A minibinder at the surface of N-alpha-acetyltransferase 50

N-alpha-acetyltransferase 50 is a eukaryotic enzyme that acetylates the amino termini of proteins. The site considered here is built from two helical segments and nearby strands and loops, and it mixes nonpolar side chains with charged ones. All structures and outcomes described are model predictions; none comes from an experiment.

Target sequence: MKGSRIELGDVTPHNIKQLKRLNQVIFPVSYNDKFYKDVLEVGELAKLAYFNDIAVGAVCCRVDHSQNQKRLYIMTLGCLAPYRRLKIGTKMLNHVLNICEKDGTFDNIYLHVQISNESAIDFYRKFGFEIIETKKNYYKRIEPADAHVLQKK

Starting minibinder, 66 residues: NPIESPEEEAKESRRLIEEIVNIYIELYGERKARERRELIIENRFTLDELRQFAQVLRLFLKDYNQ

The predicted pose of the binder on its target:
């Protein structure tokens, strides 16, 4: 039997360290202790993704009040490479988009993506995100250092 | 730095699978470890996928043993 169960679960003090380890392996940048303390306070804007009861991915967002707008910022969204073919990213993004839709008060949702990350750009474009800006030297410790800002209204 | 031959890639993949299974036994028990070995083989995880998976499992095991 092909057991392909994908579930999203809450981020708690019990499991936050698994989220940290996933982020360390998935992303080329490091996130500090304040990031993980803040993640514990955002409720449904952070989730672990489970494939058959093993944490294999995560999404972390925050509310951002910038540009005289209320914006949802996707800080991290990703899963381990062997699980990327299973639409786990889609499940996480749809969860976040549904929160925005039900809330109704966000002006947009946005994120940064390395300019070289063609698969992420293609993924977000399928969900109606557009490149609205390119920030030079956004990343300090990786190359390419430039990032696209992707936004969905 | 080297470009690995297909034989060397297969050998390294088998080594990584054994490591992954051993970590699974400690974290999740032997039955789940057997299920994961079968899934890895059936889904033909690439060498790079195995490396990333082993990397995260080593970190989970380190945290578990604290």
């Amino acid at each position: 039997m092909k057991g392909s169960r994908i579930e999203l679960g809450d981020v708690t003090p019990h499991n936050i360290k698994q989220l940290k380890r996933l982020n360390q392996v998935i992303f080329p940048v490091s996130y500090n202790d304040k990031f993980y303390k803040d993640v514990l306070e955002v409720g449904e804007l952070a989730k672990l993704a489970y494939f058959n009861d093993i944490a294999v991915g995560a999404v972390c967002c925050r509310v951002d009040h910038s540009q005289n707008q209320k914006r949802l910022y996707i800080m991290t969204l990703g899963c381990l490479a062997p699980y990327r073919r299973l639409k786990i990213g889609t499940k996480m993004l749809n969860h976040v988009l549904n929160i925005c839709e039900k809330d109704g008060t966000f002006d947009n949702i946005y994120l940064h993506v390395q300019i070289s990350n063609e698969s992420a750009i293609d993924f977000y474009r399928k969900f109606g995100f557009e490149i609205i800006e390119t920030k030079k030297n956004y990343y300090k410790r990786i190359e390419p250092a430039d990032a696209h800002v992707l936004q969905k209204k | 730095n080297p470009i690995e031959s297909p034989e060397e890639e297969a050998k390294e993949s088998r080594r990584l699978i054994e490591e992954i299974v051993n970590i699974y036994i400690e974290l999740y028990g032997e039955r789940k470890a057997r299920e994961r070995r079968e899934l890895i083989i059936e889904n033909r995880f690439t060498l790079d996928e195995l490396r990333q998976f082993a990397q995260v499992l080593r970190l989970f095991l380190k945290d578990y043993n604290q």

The binder's third helix supplies most of the starting contacts, lying against target residues from K17 to V25 and from L80 to R85. Its first two helices reach target D53 and I54. Each design is made from, and compared with, the best so far, called the reference. Replacements carry forward only when they improve on it.

The first design makes the replacement L59Y in the third helix, where the leucine rests against target R21. The bottom line on L59Y is much poorer predicted binding. The binder can no longer be placed reliably on the target, so there are no new contacts to read. The ring may be too bulky for this position.

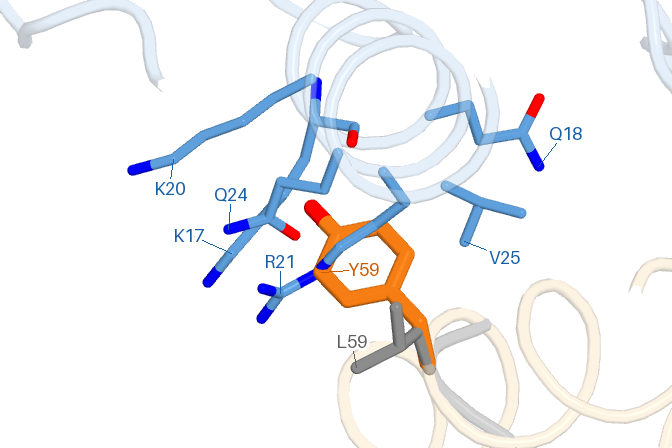
L59Y laid onto the earlier design's pose, with the old side chain gray, the new one orange, and target K17, Q18, K20, R21, Q24 and V25 blue. Only one of the repeated predictions is pictured each time, with dashes for its possible hydrogen bonds; only those that persist from model to model count as bonds in the text.

E49I+F60W alters two positions in the same helix. Binder E49 touches target A81 and P82 and forms a salt bridge with R85, while binder F60 lies against target Q18, R21 and L22. Carrying this pair, the modelled complex appears far less stable than the reference. Its geometry is uncertain. Isoleucine cannot keep the salt bridge, a plausible cost, but this design does not separate the two replacements.

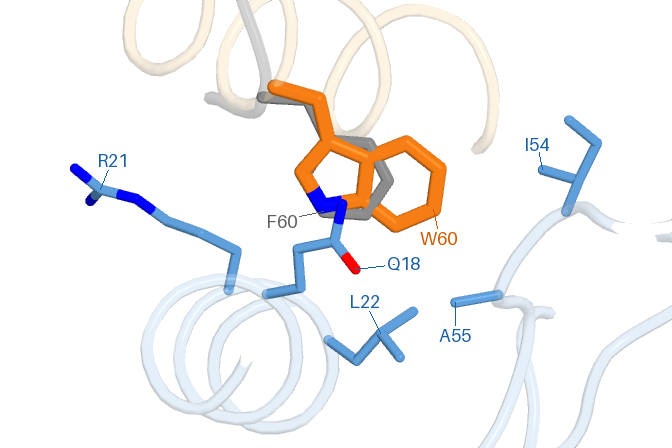
F60W beside target Q18, R21, L22, I54 and A55.

K32N replaces a second-helix lysine that forms a salt bridge with target D53. In essence, K32N pushes predicted binding downward. No dependable arrangement of the complex emerges. Asparagine is shorter and neutral, so the lost charge pairing is the likely cause.

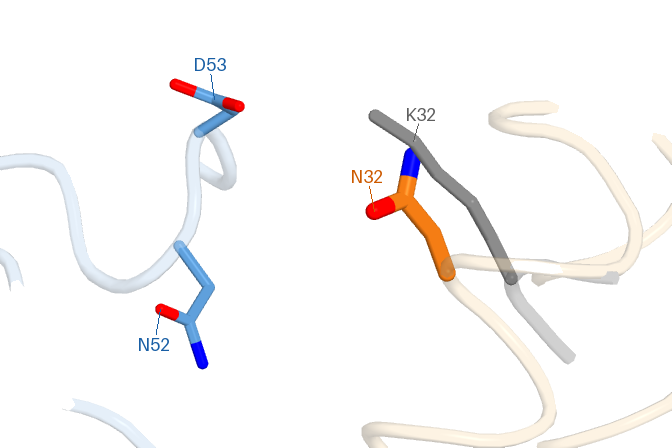
K32N beside target N52 and D53.

Q52M changes a third-helix glutamine that touches target V25 and L80 and hydrogen-bonds to the backbone of V25 and A81. With Q52M in place, binding is predicted to be much weaker than for the reference. The binder's position is left unresolved. Methionine has a similar reach but no amide, which suggests that the hydrogen bonds matter more than filling the space.

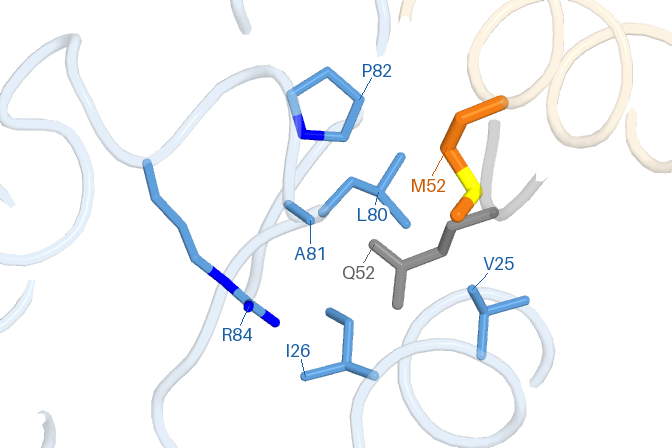
Q52M among target V25, I26, L80, A81, P82 and R84.

E4L lies in the loop at the binder's amino terminus, where the glutamate makes no lasting contact with the target. The net result of E4L is improved predicted binding, and this design becomes the reference. The leucine makes no lasting contact either, and binder D63 loses its salt bridge with target K17. The contacts do not explain the gain.

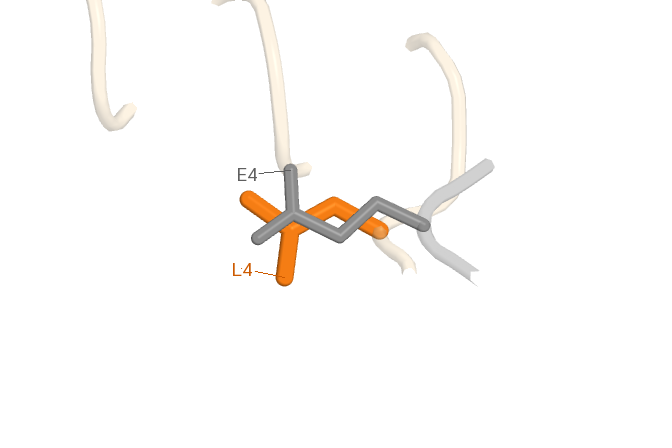
E4L, with no target residue near enough to be drawn.

R36T replaces a second-helix arginine that hydrogen-bonds to the backbone of target N52 and leans on I54. Carrying R36T, the computed complex appears more stable than the reference, so the replacement joins E4L. The threonine has no steady partner, but binder L39 now meets target F51 and Y83, and binder D63 regains its salt bridge with target K17. Removing the long side chain may let the second helix settle more favorably.

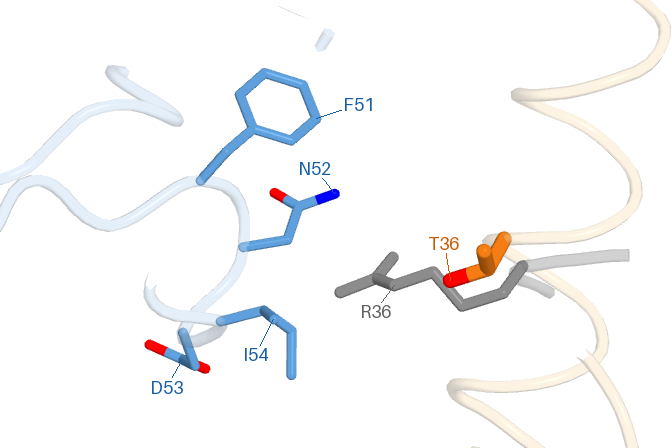
R36T beside target F51, N52, D53 and I54.

V56Y sits in the middle of the third helix, where the valine fits among target R21, L22, V25 and L80. Basically, V56Y pushes predicted binding sharply downward. The tyrosine keeps those neighbors, reaches target I54, and hydrogen-bonds to Q18 and the backbone of A55, while binder T36 gains a hydrogen bond to target N52. However, binder F60 loses touch with target R21 and L22. The ring probably crowds its neighbor out, at a cost the added hydrogen bonds do not repay.

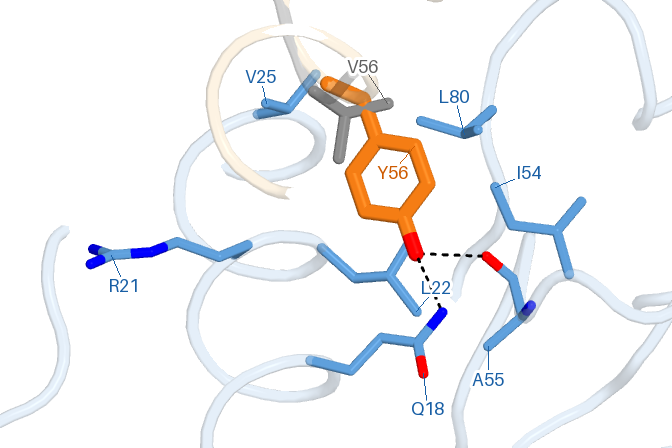
V56Y among target Q18, R21, L22, V25, I54, A55 and L80.

F53D+F60I removes two rings from the third helix, the first resting on target L80 and Y83, the second on Q18, R21 and L22. With both replacements in place, expected binding is far weaker than for the reference. The prediction settles on no clear binding mode. A carboxylate facing nonpolar surface and a smaller side chain at position 60 could each contribute.

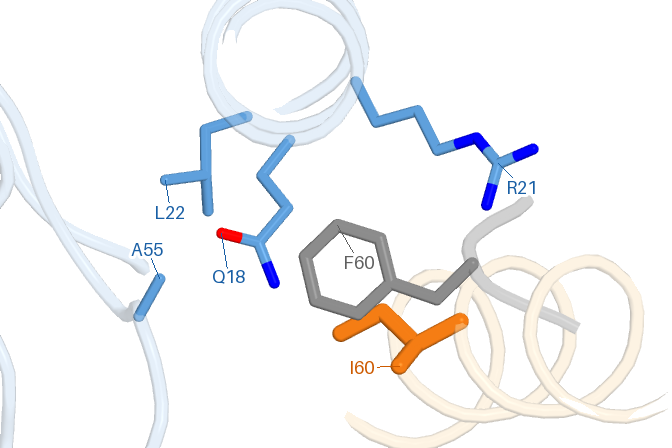
F60I beside target Q18, R21, L22 and A55.

L59K returns to the binder leucine that rests against target R21. For L59K, the upshot is much poorer predicted binding. The lysine touches target R21 and V25, but the salt bridge from binder D63 to target K17 disappears. A positive charge is probably unwelcome beside these basic residues. Taken with L59Y, this suggests a preference for a neutral side chain of moderate size.

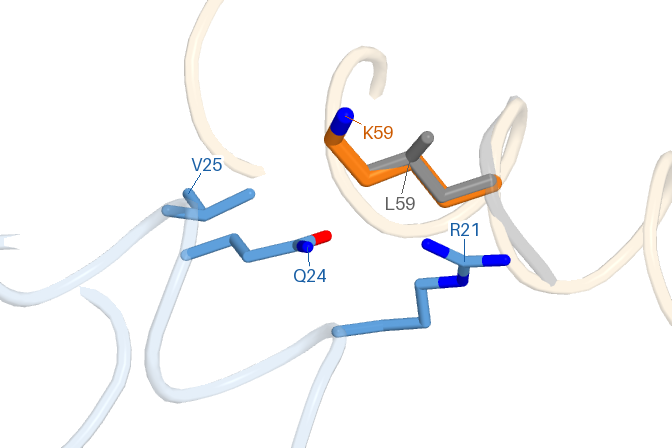
L59K beside target R21, Q24 and V25.

Q66F changes the binder's last residue, which hydrogen-bonds to target K17. Carrying Q66F, the modelled complex appears much less stable than the reference. The phenylalanine finds no steady contact. Trading a polar interaction for an unpartnered ring may be costly, though the contacts hardly account for so large a drop.

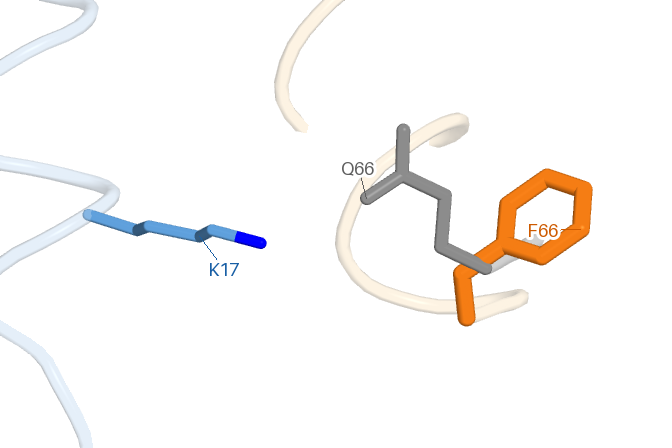
Q66F beside target K17.

L39V+Q55V shortens two side chains. Binder L39, in the second helix, touches target M1, F51 and Y83, and binder Q55, in the third, touches target V25. On balance, the pair moves predicted binding neither up nor down, and the reference stands. Binder V39 keeps only target F51, and binder V55 just grazes target V25. Elsewhere, binder K32 and F45 gain close contact with target D53 and Y83, respectively, perhaps offsetting those losses.

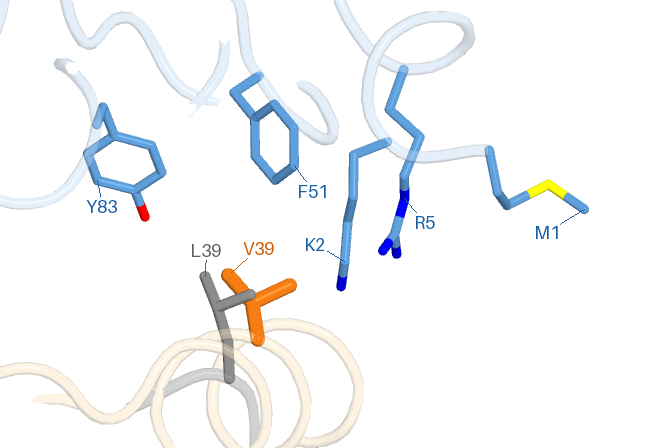
L39V among target M1, K2, R5, F51 and Y83.

Q52D+V56F replaces both the glutamine that bonds to the backbone of target V25 and A81 and the valine seated among target R21, L22, V25 and L80. With this pair in place, computed binding is far weaker than for the reference. No trustworthy placement is found. Aspartate cannot donate hydrogen bonds as the amide can, and phenylalanine may crowd the site as tyrosine seems to; either could be responsible.

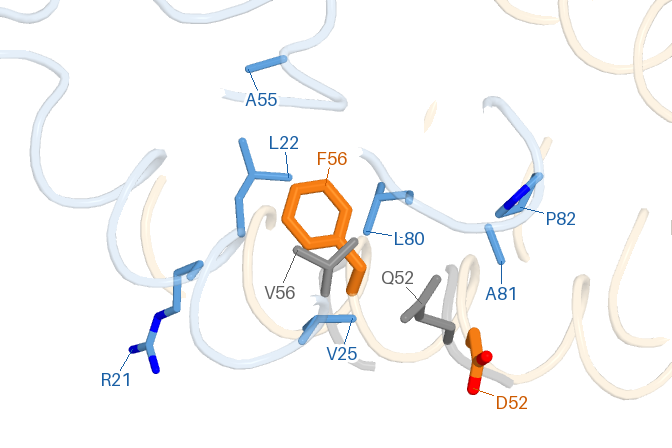
Q52D+V56F among target R21, L22, V25, A55, L80, A81 and P82.

V56M exchanges the same valine, with the same target neighbors, for a longer, flexible side chain. The bottom line on V56M is much poorer predicted binding. Methionine retains target V25 and L80 but not R21 or L22, and binder F60 also loses target L22. Every larger residue tried here appears in a much weaker modelled complex, so the compact shape of valine probably matters.

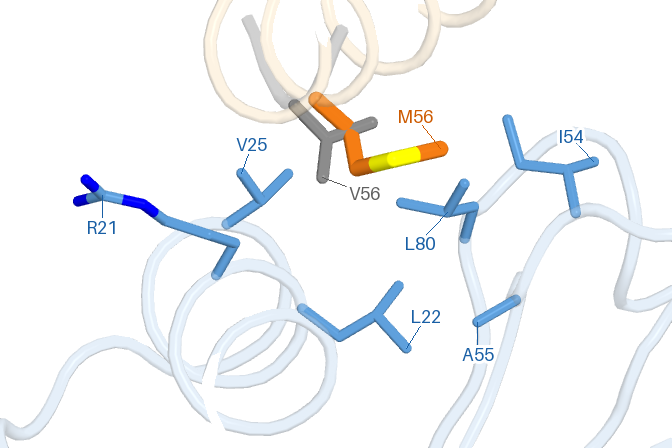
V56M among target R21, L22, V25, I54, A55 and L80.

L39F puts a ring in place of the leucine that touches target M1, F51 and Y83. Carrying L39F, the predicted complex appears more stable than the reference, and the replacement is kept alongside E4L+R36T. The phenylalanine gives up target M1, holds F51 and Y83, and reaches L86, while binder F45 gains contact with target Y83. A broad aromatic face likely suits this patch better than leucine or valine does.

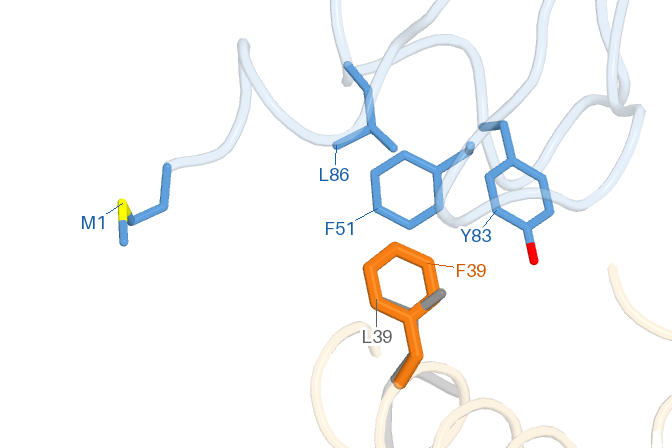
L39F among target M1, F51, Y83 and L86.

F60R puts a charged side chain where the binder's ring lies against target Q18, R21 and L22. Put simply, F60R pushes predicted binding downward. The arginine leaves those partners for target A55, touching it and bonding to its backbone. That bond apparently cannot make up for the ring's coverage of the target helix.

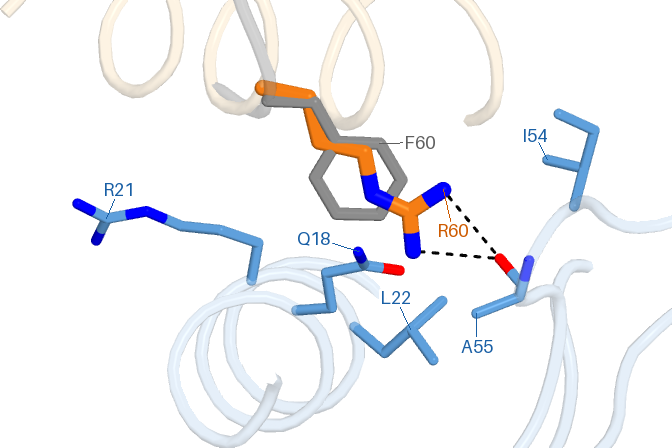
F60R beside target Q18, R21, L22, I54 and A55.

Y24L+F60W changes a first-helix tyrosine that touches target I54, together with that same ring against Q18, R21 and L22. With Y24L+F60W in place, predicted binding is stronger than for the reference, and both are kept. The tryptophan preserves the old contacts, adds target A55 and hydrogen-bonds to the backbone of Q18, whereas the leucine only brushes I54. Binder Y28 gains a hydrogen bond to target Q18, and binder K32 now touches target I54 and bonds to the backbone of N52. The backbone of binder N43 loses a hydrogen bond to target R85. The smaller residue at 24 may make room for the larger one at 60, though neither can be credited alone. The earlier result with E49I+F60W could therefore reflect either the loss of binder E49 or the presence of Y24.

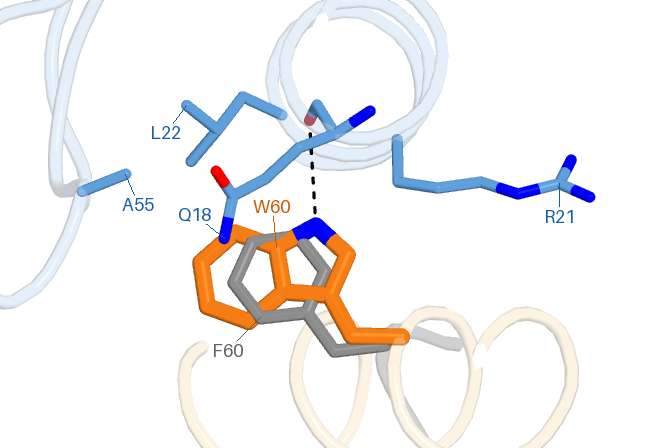
F60W beside target Q18, R21, L22 and A55.

The best design of the series carries E4L+Y24L+R36T+L39F+F60W. It is predicted to bind far better than the start, and its interface is modelled with confidence.

Final sequence: NPILSPEEEAKESRRLIEEIVNILIELYGERKARETREFIIENRFTLDELRQFAQVLRLWLKDYNQ

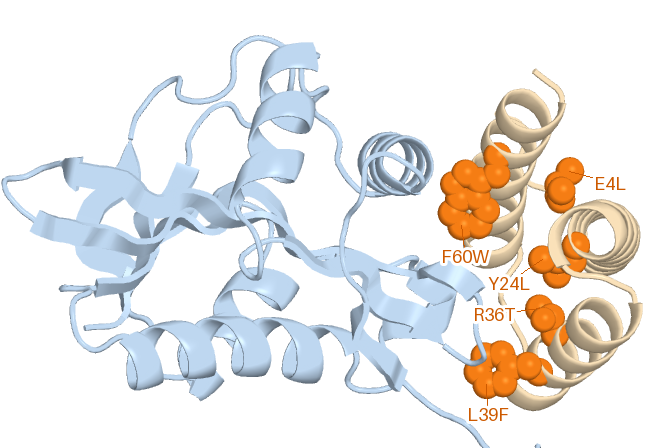
The whole final complex, with the target pale blue, the binder pale orange, and side chains that differ from the start as orange spheres.

Against this target, the predictions favor a binder helix with a closely fitted nonpolar face: F53 against target L80 and Y83, a compact V56 among R21, L22, V25 and L80, leucine at 59, and an aromatic ring at 60, best as tryptophan paired with leucine at 24. On the second helix they favor phenylalanine at 39, facing target F51, Y83 and L86, and threonine over arginine at 36. Around this core, binder Q52 offers an amide to the target backbone, while binder K32 pairs with target D53, binder E49 with target R85, and binder D63 with target K17 and R21. Leucine at 4 and glutamine at 66 are also preferred, although neither belongs to the final interface. The predictions disfavor enlarging position 56, placing a positive charge at 59 or 60, adding a ring at 59 or 66, and giving up the amide at 52 or the charge at 32.